Antibody Fv variants against a TIGR01244 family phosphatase

The surface covered by this antibody Fv lay across two helical stretches and an adjoining loop of a TIGR01244 family phosphatase from Gammaproteobacteria. It combined aliphatic side chains with polar and charged ones. All structures, and the direction of every change in binding, came from computation and were not checked by experiment.

Target sequence: MPIYRLSETCAVASQIGPDDVAALAADGFTTIICNRPDGEDFRQPTASAIADECKAHNITFHNIPIGRSGLTMEMVENFRDAVTASSGLVLAYCNSGQRSSVLWQASGSP

Starting Fv: VH: QVQLQESGPGLVKPSQTLSLTCSFSGFSLSTRGLGVGWIRQPSGKGLEWLAYIDSKGNTYYNPSLKSRLTISKDTSKNQVSLKITSVTAADTAVYFCARRVLGAFDYWGQGTLVTVSS VL: DIQMTQSTSSLSASVGDRVTITCRASQRTIFALAWYQQKPGKAVKLLIYYAFFLQSGVPSRFSGSGSGTDYTLTISSLQQEDFATYFCQQFPGSPTTFGQGTKLEIK

Computed backbone of the complex, before any changes:
Amino acid sequence: MPIYRLSETCAVASQIGPDDVAALAADGFTTIICNRPDGEDFRQPTASAIADECKAHNITFHNIPIGRSGLTMEMVENFRDAVTASSGLVLAYCNSGQRSSVLWQASGSP
Amino acid sequence: QVQLQESGPGLVKPSQTLSLTCSFSGFSLSTRGLGVGWIRQPSGKGLEWLAYIDSKGNTYYNPSLKSRLTISKDTSKNQVSLKITSVTAADTAVYFCARRVLGAFDYWGQGTLVTVSS
Amino acid sequence: DIQMTQSTSSLSASVGDRVTITCRASQRTIFALAWYQQKPGKAVKLLIYYAFFLQSGVPSRFSGSGSGTDYTLTISSLQQEDFATYFCQQFPGSPTTFGQGTKLEIK
């Protein structure tokens, strides 16, 4: 799975599936952040399906979707707090990783 | 509803200090994540960022002009001020103030022309 | 520091044309780029922030794309009111810098 590292702690990826979560846990990810609203594509796993699998592997899950109304300061603050609170590596994902990268940059590049 | 308005002297003599005020409405600099900045444009030329101040009072300056610039705010009056010392003809420009949010300037004033001439 | 280059200083086009305007950063930027429109005698207007997000109230014919060092503003079907000068701006860190501008003229 292609993962793009943004910092020592934080990486971004395209849409993940529930089956990816076990491998992410094994690689040292302890926090996963979804930046994609549900329902953008008919094949898209729901945020809740990813969250359920994260729970099974002791990964903290955050749902911070960036939708049609654009980027907000609340999203920026919530993203920064999620990265700061993580005990291990953080993976943020959306459709392509692009929105997740923007949110990481806006949050002060943690 | 967000509005910004620049005010300034119009004409300033060389070596004097240029003082500009931005008065704004529809937001407050007490709101986290907001800032106000100054950008200028000499006639027929591009935009040059000068300075901005954020809601916490942190100030940021264009390094090429930093020694001559002072930005300050009065949050209770919804005003931001810029001073430029030791002006020359090169400081003749239209001066804009604009609100800064998420790195971009989302609302701009109409600008005020300042001419430096003896 | 990042320098922003708009290699085309002016561009002629007709109403209905698809127009692209480019901006190149001297170093990679992670989408921290905005596009602005300026018309004579008017306040500057933000069009696009973080390379892709359309500012509220901006017509959907405007869009942004790009990555790394190369960014574009696209107008899908040019309208009479779109004749203006367009600036890009990078904004992470200090200084914040603007491109030199691209003037879009009617042909």
């Amino acid at each position: 799975m292609p993962i793009y590292r943004l910092s020592e702690t934080c990486a971004v990826a395209s849409q993940i599936g529930p089956d990816d979560v076990a491998a992410l846990a094994a690689d040292g990810f302890t926090t996963i952040i979804c930046n994609r609203p549900d329902g953008e594509d008919f094949r898209q796993p729901t945020a809740s399906a990813i969250a359920d699998e994260c729970k099974a592997h002791n990964i903290t899950f955050h749902n911070i979707p960036i939708g049609r109304s654009g980027l907000t300061m609340e999203m920026v603050e919530n993203f920064r707090d999620a990265v700061t609170a993580s005990s291990g590596l953080v993976l943020a994902y959306c459709n392509s990783g692009q929105r997740s990268s923007v949110l990481w940059q806006a949050s002060g590049s943690p | 509803q967000v509005q910004l308005q620049e005010s300034g002297p119009g004409l300033v003599k060389p070596s004097q200090t240029l003082s500009l005020t931005c008065s704004f409405s529809g937001f407050s600099l007490s709101t986290r994540g907001l800032g106000v900045g100054w950008i200028r444009q000499p006639s027929g030329k591009g935009l040059e960022w000068l300075a901005y101040i954020d809601s916490k009072g942190n100030t940021y300056y264009n390094p090429s002009l930093k020694s001559r610039l002072t930005i300050s705010k009065d949050t209770s009056k919804n005003q931001v001020s810029l001073k430029i010392t030791s002006v020359t003809a090169a400081d003749t420009a239209v001066y804009f103030c604009a609100r800064r949010v998420l790195g971009a300037f989302d609302y701009w004033g109409q600008g005020t022309l300042v001419t430096v001439s003896s | 520091d990042i320098q922003m280059t708009q290699s085309t200083s002016s561009l002629s086009a007709s109403v209905g044309d698809r127009v692209t305007i480019t901006c190149r950063a001297s170093q990679r930027t992670i989408f921290a780029l905005a596009w602005y429109q300026q018309k004579p005698g008017k306040a500057v207007k933000l069009l696009i922030y973080y390379a892709f997000f359309l500012q509220s109230g901006v017509p959907s014919r405007f869009s942004g794309s790009g990555s790394g060092t190369d960014y574009t503003l696209t107008i899908s079907s040019l309208q009479q009111e779109d004749f203006a000068t367009y600036f890009c701006q990078q904004f992470p860190g200090s200084p914040t810098t603007f491109g030199q501008g691209t003037k879009l003229e009617i042909k």

Residues are numbered sequentially along each chain, with no antibody numbering scheme. In the starting model, light-chain Ile30 and Phe31 of CDR-L1 lay against the target helix running through Gln98, Ser101, Val102 and Trp104. Light-chain Tyr50, Phe52 and Phe53 of CDR-L2 together spanned that helix and the target loop carrying Ile66, Gly70 and Leu71. Heavy-chain Leu102 of CDR-H3 rested on target Leu71 and Met73, and heavy-chain Arg32 of CDR-H1 paired with target Glu77. Each candidate was made from and compared with the template, meaning the best design up to that point, which was initially the starting Fv.

Heavy-chain R32S, in CDR-H1, was predicted to be harmful. The arginine had formed a salt bridge with target Glu77, and with serine in its place the Fv could not be positioned reliably. Serine is short and uncharged, so loss of the charge pair was the likely cause.

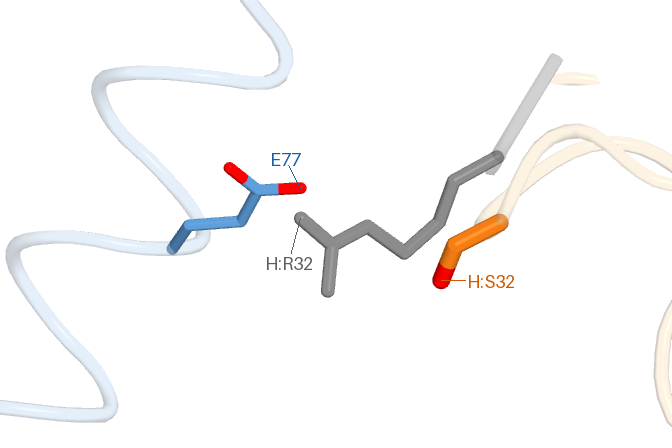
Heavy-chain R32S beside target Glu77, with the old side chain in gray, the new one in orange and target residues in blue. The close-ups each come from a single predicted structure, whose polar contacts are dashed; the description keeps to bonds found in a majority of the models.

At the next position, heavy-chain G33L was also predicted to be harmful. The glycine had only grazed target Met73, and the leucine candidate gave no dependable model of the complex. Leucine can pack well against methionine, but there may have been too little room here, or the loop may have needed the backbone freedom of glycine.

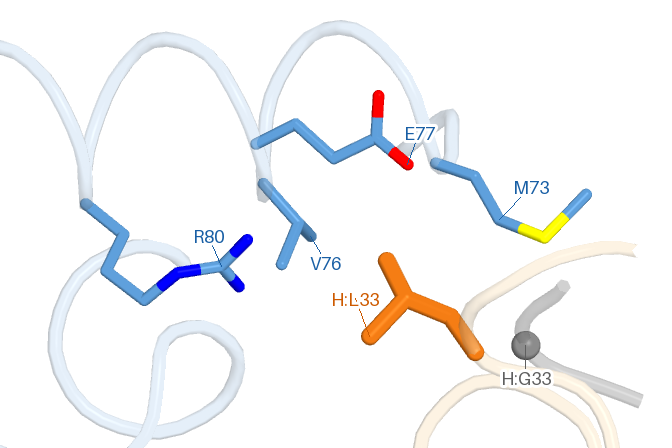
Heavy-chain G33L with target Met73, Val76, Glu77 and Arg80.

Heavy-chain G33V put a side chain smaller than leucine at the same site, and the prediction was again harmful. No trustworthy pose emerged to show what became of the light contact with target Met73. Taken together, valine and leucine suggested that this position tolerated bulk poorly, even with a hydrophobic neighbor available.

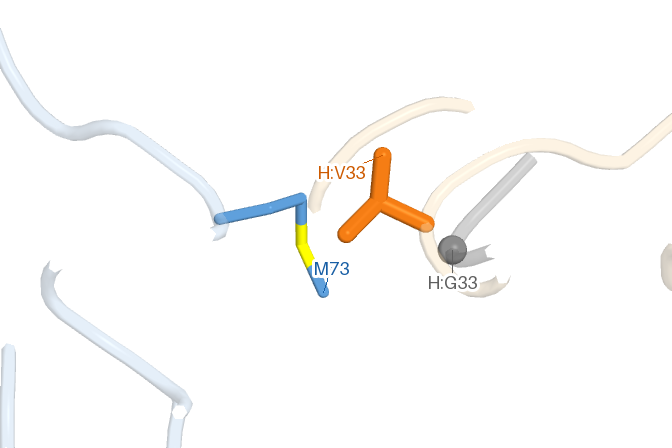
Heavy-chain G33V laid onto the template's pose, near target Met73.

In CDR-L1, light-chain F31N was predicted to do harm. The phenyl ring had lain against target Gln98, Ser101 and Val102, whereas the placement of the asparagine candidate was uncertain. A small amide presumably could not replace a broad nonpolar face covering a turn of helix.

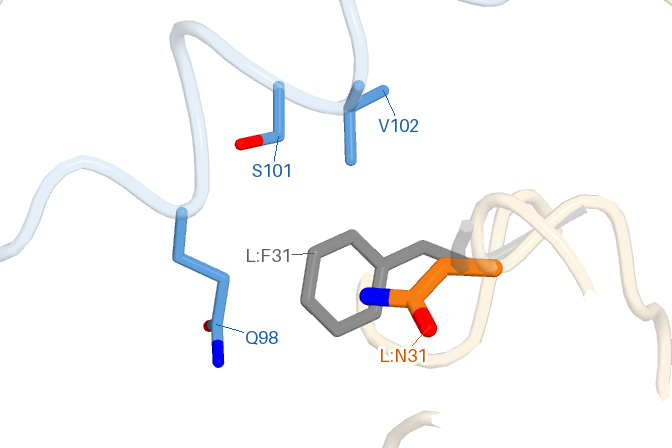
Light-chain F31N superimposed on the template's pose, with target Gln98, Ser101 and Val102.

Light-chain F53L, in CDR-L2, came out as harmful in the prediction. Phe53 had bridged target Ile66 and Gly70 in the loop and Val102 in the helix, and no convincing bound arrangement was found with leucine. Because leucine is also hydrophobic, the reach or flat shape of the ring probably mattered.

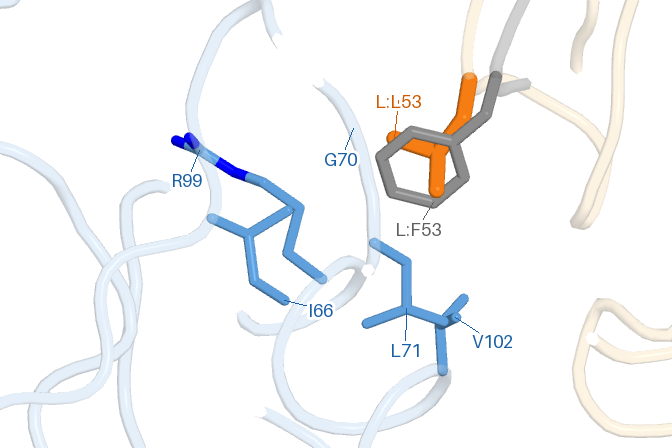
Light-chain F53L among target Ile66, Gly70, Leu71, Arg99 and Val102.

The mutation Y49S, in the light-chain framework just before CDR-L2, was predicted to be harmful. Tyr49 had merely brushed target Ser69, Gly70 and Leu71, yet the serine candidate could not be placed with confidence. Such slight contacts did not explain the result, although the ring may have supported the neighboring binding loops.

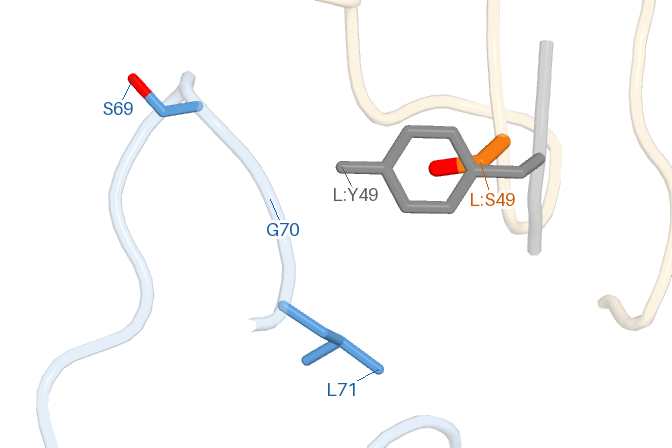
Light-chain Y49S alongside target Ser69, Gly70 and Leu71.

For light-chain F52V, in CDR-L2, the predicted effect was harmful. The phenylalanine had packed against target Gln98, and the valine candidate's binding mode remained unresolved. Valine branches close to the backbone and may have fallen short of a surface that the ring could reach.

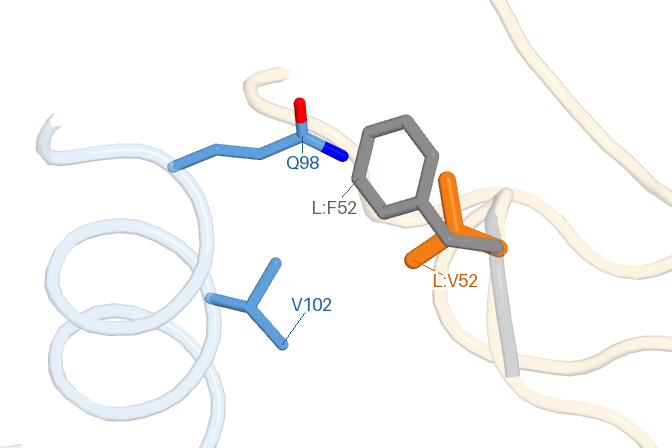
Light-chain F52V with target Gln98 and Val102.

Heavy-chain R32M was predicted to be harmful as well. The salt bridge to target Glu77 was no longer possible, and no reliable complex was obtained. Methionine retains much of arginine's length without its charge, so this result and the serine one both pointed to the charged, hydrogen-bonding tip as the useful part.

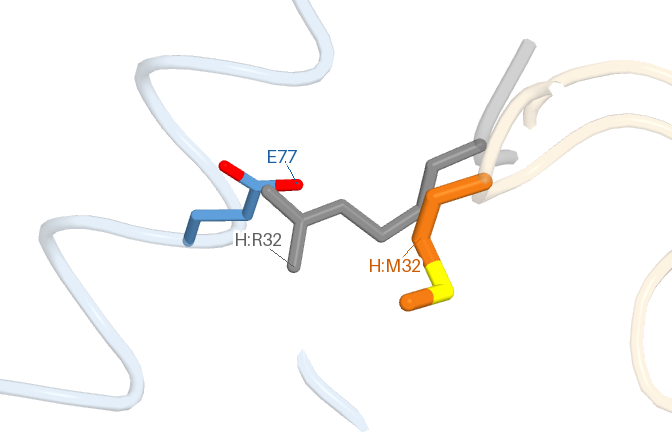
Heavy-chain R32M next to target Glu77.

With light-chain F53A, the computed outcome was harmful. Cutting the side chain to a methyl group removed the ring that had met target Ile66, Gly70 and Val102, and left the pose in doubt. As with leucine, a smaller aliphatic residue seemed unable to fill the space between loop and helix.

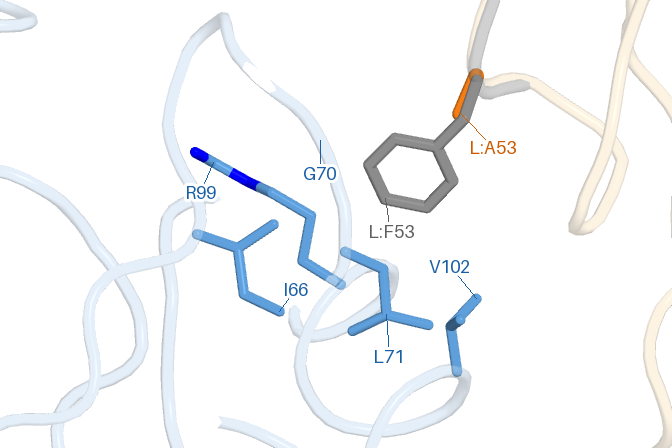
Light-chain F53A overlaid on the template's pose, with target Ile66, Gly70, Leu71, Arg99 and Val102.

Light-chain F52S was likewise predicted to be harmful. The template's ring had rested on target Gln98, but the new model was too uncertain for any contacts to be assigned to serine. A small polar group appeared no more able than valine to stand in for the aromatic surface.

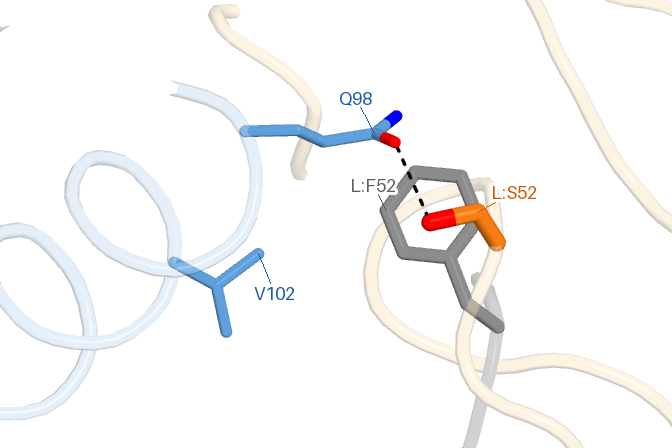
Light-chain F52S near target Gln98 and Val102.

Elsewhere in CDR-L2, light-chain Y50L was computed to be harmful. The tyrosine had covered target Leu71, Val102 and Ala106, while the leucine candidate found no well-defined position. Although this patch is entirely aliphatic, hydrophobicity alone was apparently not enough, and the larger ring may have been needed to span it.

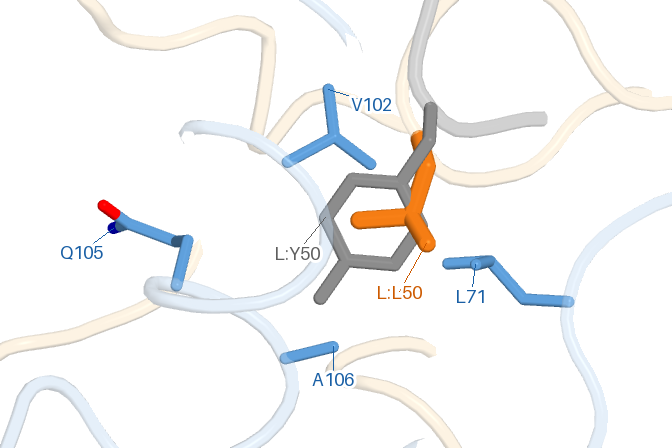
Light-chain Y50L with target Leu71, Val102, Gln105 and Ala106.

In CDR-L3, light-chain P92A was predicted to be helpful, and this candidate became the template. Proline and alanine each made only a glancing contact with target Gln105, so the site's own contacts did not account for the gain. The differences appeared in CDR-L1, where light-chain Thr29 gained a backbone hydrogen bond to target Gln105 and light-chain Ile30 lost its packing against target Ser101. Removing the constraint of the proline ring may have let the adjacent loops settle differently against the helix.

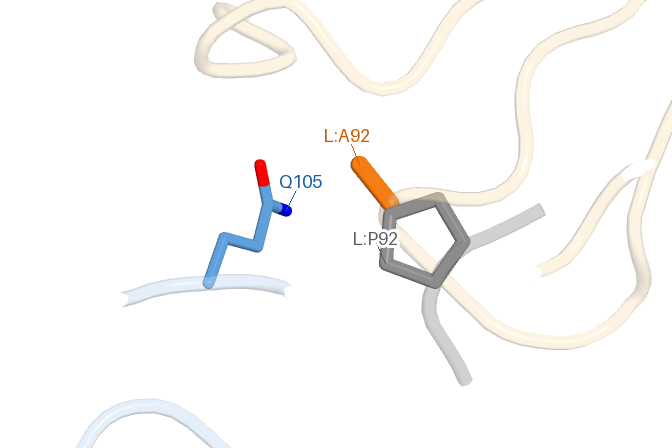
Light-chain P92A beside target Gln105.

Light-chain F52S, now made on the template carrying P92A, was predicted to be very harmful. In this template Phe52 packed against target Arg99 and Val102 as well as Gln98, and serine again yielded no credible pose. The ring's broader contact may explain why the penalty was larger than before, a reminder that the cost of a mutation can depend on its background.

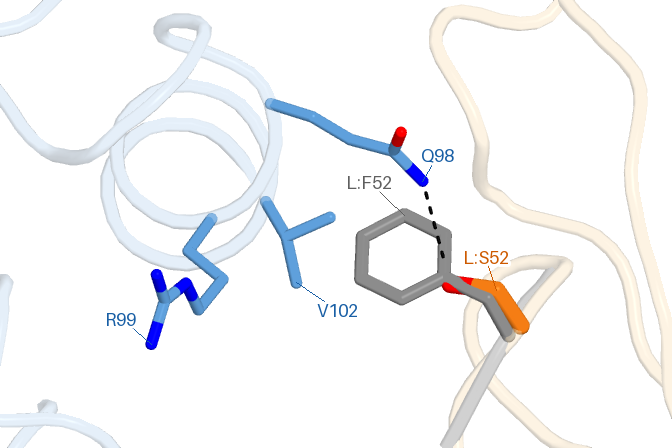
Light-chain F52S with target Gln98, Arg99 and Val102.

Light-chain I30G, in CDR-L1, was predicted to be very helpful, and it joined P92A in the template. The isoleucine had by then only skimmed target Ser101, Trp104 and Gln105, and glycine kept just a faint contact with Gln105. However, light-chain Phe31 gained a backbone hydrogen bond to target Gln105, and heavy-chain Leu102 extended its packing to target Thr72. Shedding a branched side chain may have given the loop the room or flexibility to present its backbone to the glutamine's amide.

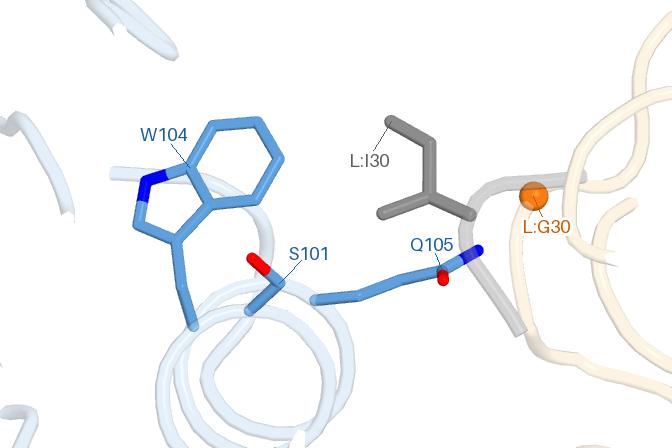
Light-chain I30G near target Ser101, Trp104 and Gln105.

For light-chain G30V the predicted effect was harmful, so glycine stayed. Valine packed against target Trp104 and Gln105, where glycine had hardly made contact, and light-chain Tyr50 also gained packing on Gln105. Yet the backbone hydrogen bonds from light-chain Thr29 and Phe31 to target Gln105 were both lost, as was the packing of heavy-chain Leu102 on target Thr72. The added side-chain contact seemed to be worth less than the interactions it displaced.

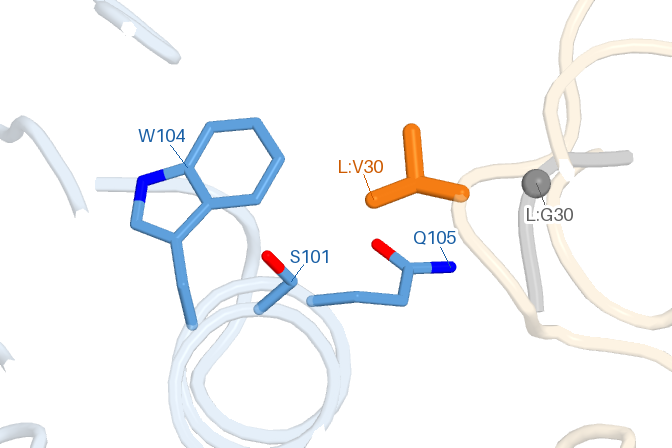
Light-chain G30V with target Ser101, Trp104 and Gln105.

Light-chain F31L was predicted to be harmful and was not kept. Leucine preserved the packing on target Ser101 and Val102 and the backbone hydrogen bond to Gln105, but no longer lay against Gln98. Light-chain Phe53 meanwhile traded its packing on target Gly70 for Arg99. Together with the asparagine result, this suggested that the full ring was needed to cover this part of the helix.

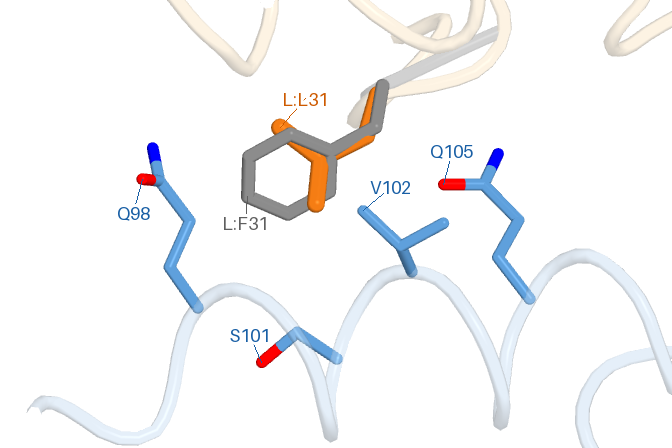
Light-chain F31L alongside target Gln98, Ser101, Val102 and Gln105.

The best design overall carried light-chain I30G/P92A. It was predicted to bind far better than the starting Fv, with moderate confidence in the modelled interface.

Final Fv: VH: QVQLQESGPGLVKPSQTLSLTCSFSGFSLSTRGLGVGWIRQPSGKGLEWLAYIDSKGNTYYNPSLKSRLTISKDTSKNQVSLKITSVTAADTAVYFCARRVLGAFDYWGQGTLVTVSS VL: DIQMTQSTSSLSASVGDRVTITCRASQRTGFALAWYQQKPGKAVKLLIYYAFFLQSGVPSRFSGSGSGTDYTLTISSLQQEDFATYFCQQFAGSPTTFGQGTKLEIK

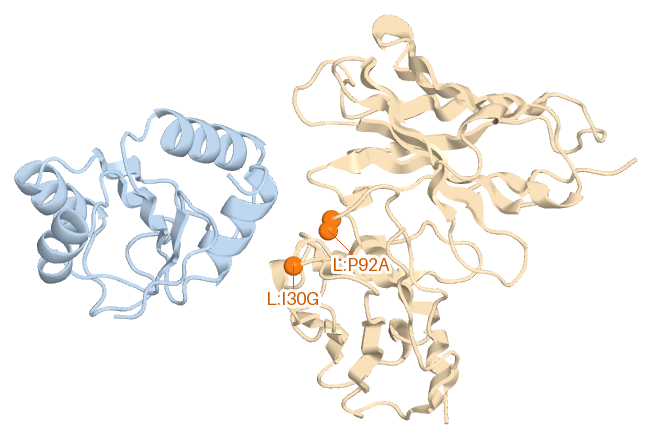
The whole final complex, with the target in pale blue, the Fv in pale orange and the light-chain I30G/P92A sites as orange spheres.

For this target, the predictions favored a cluster of light-chain aromatic rings around target Val102: Phe31 and Phe52 along the helix, and Tyr50 and Phe53 bridging from the helix to the loop. Every smaller replacement tried at these positions was predicted to be harmful, even the hydrophobic ones. They also favored keeping light-chain Tyr49, which hydrogen-bonded to the backbone of target Leu71 in the final model. On the heavy chain, they favored the positive charge of Arg32 opposite target Glu77, and glycine over valine or leucine at position 33. Heavy-chain Leu102 covered target Leu71, Thr72 and Met73, although no alternative was tested there.

Near target Gln105, the predictions favored small residues, glycine at light-chain position 30 and alanine at 92, which went with backbone hydrogen bonds from light-chain Thr29 and Phe31. They argued against proline at 92 and against valine or isoleucine at 30, even where the extra bulk added packing.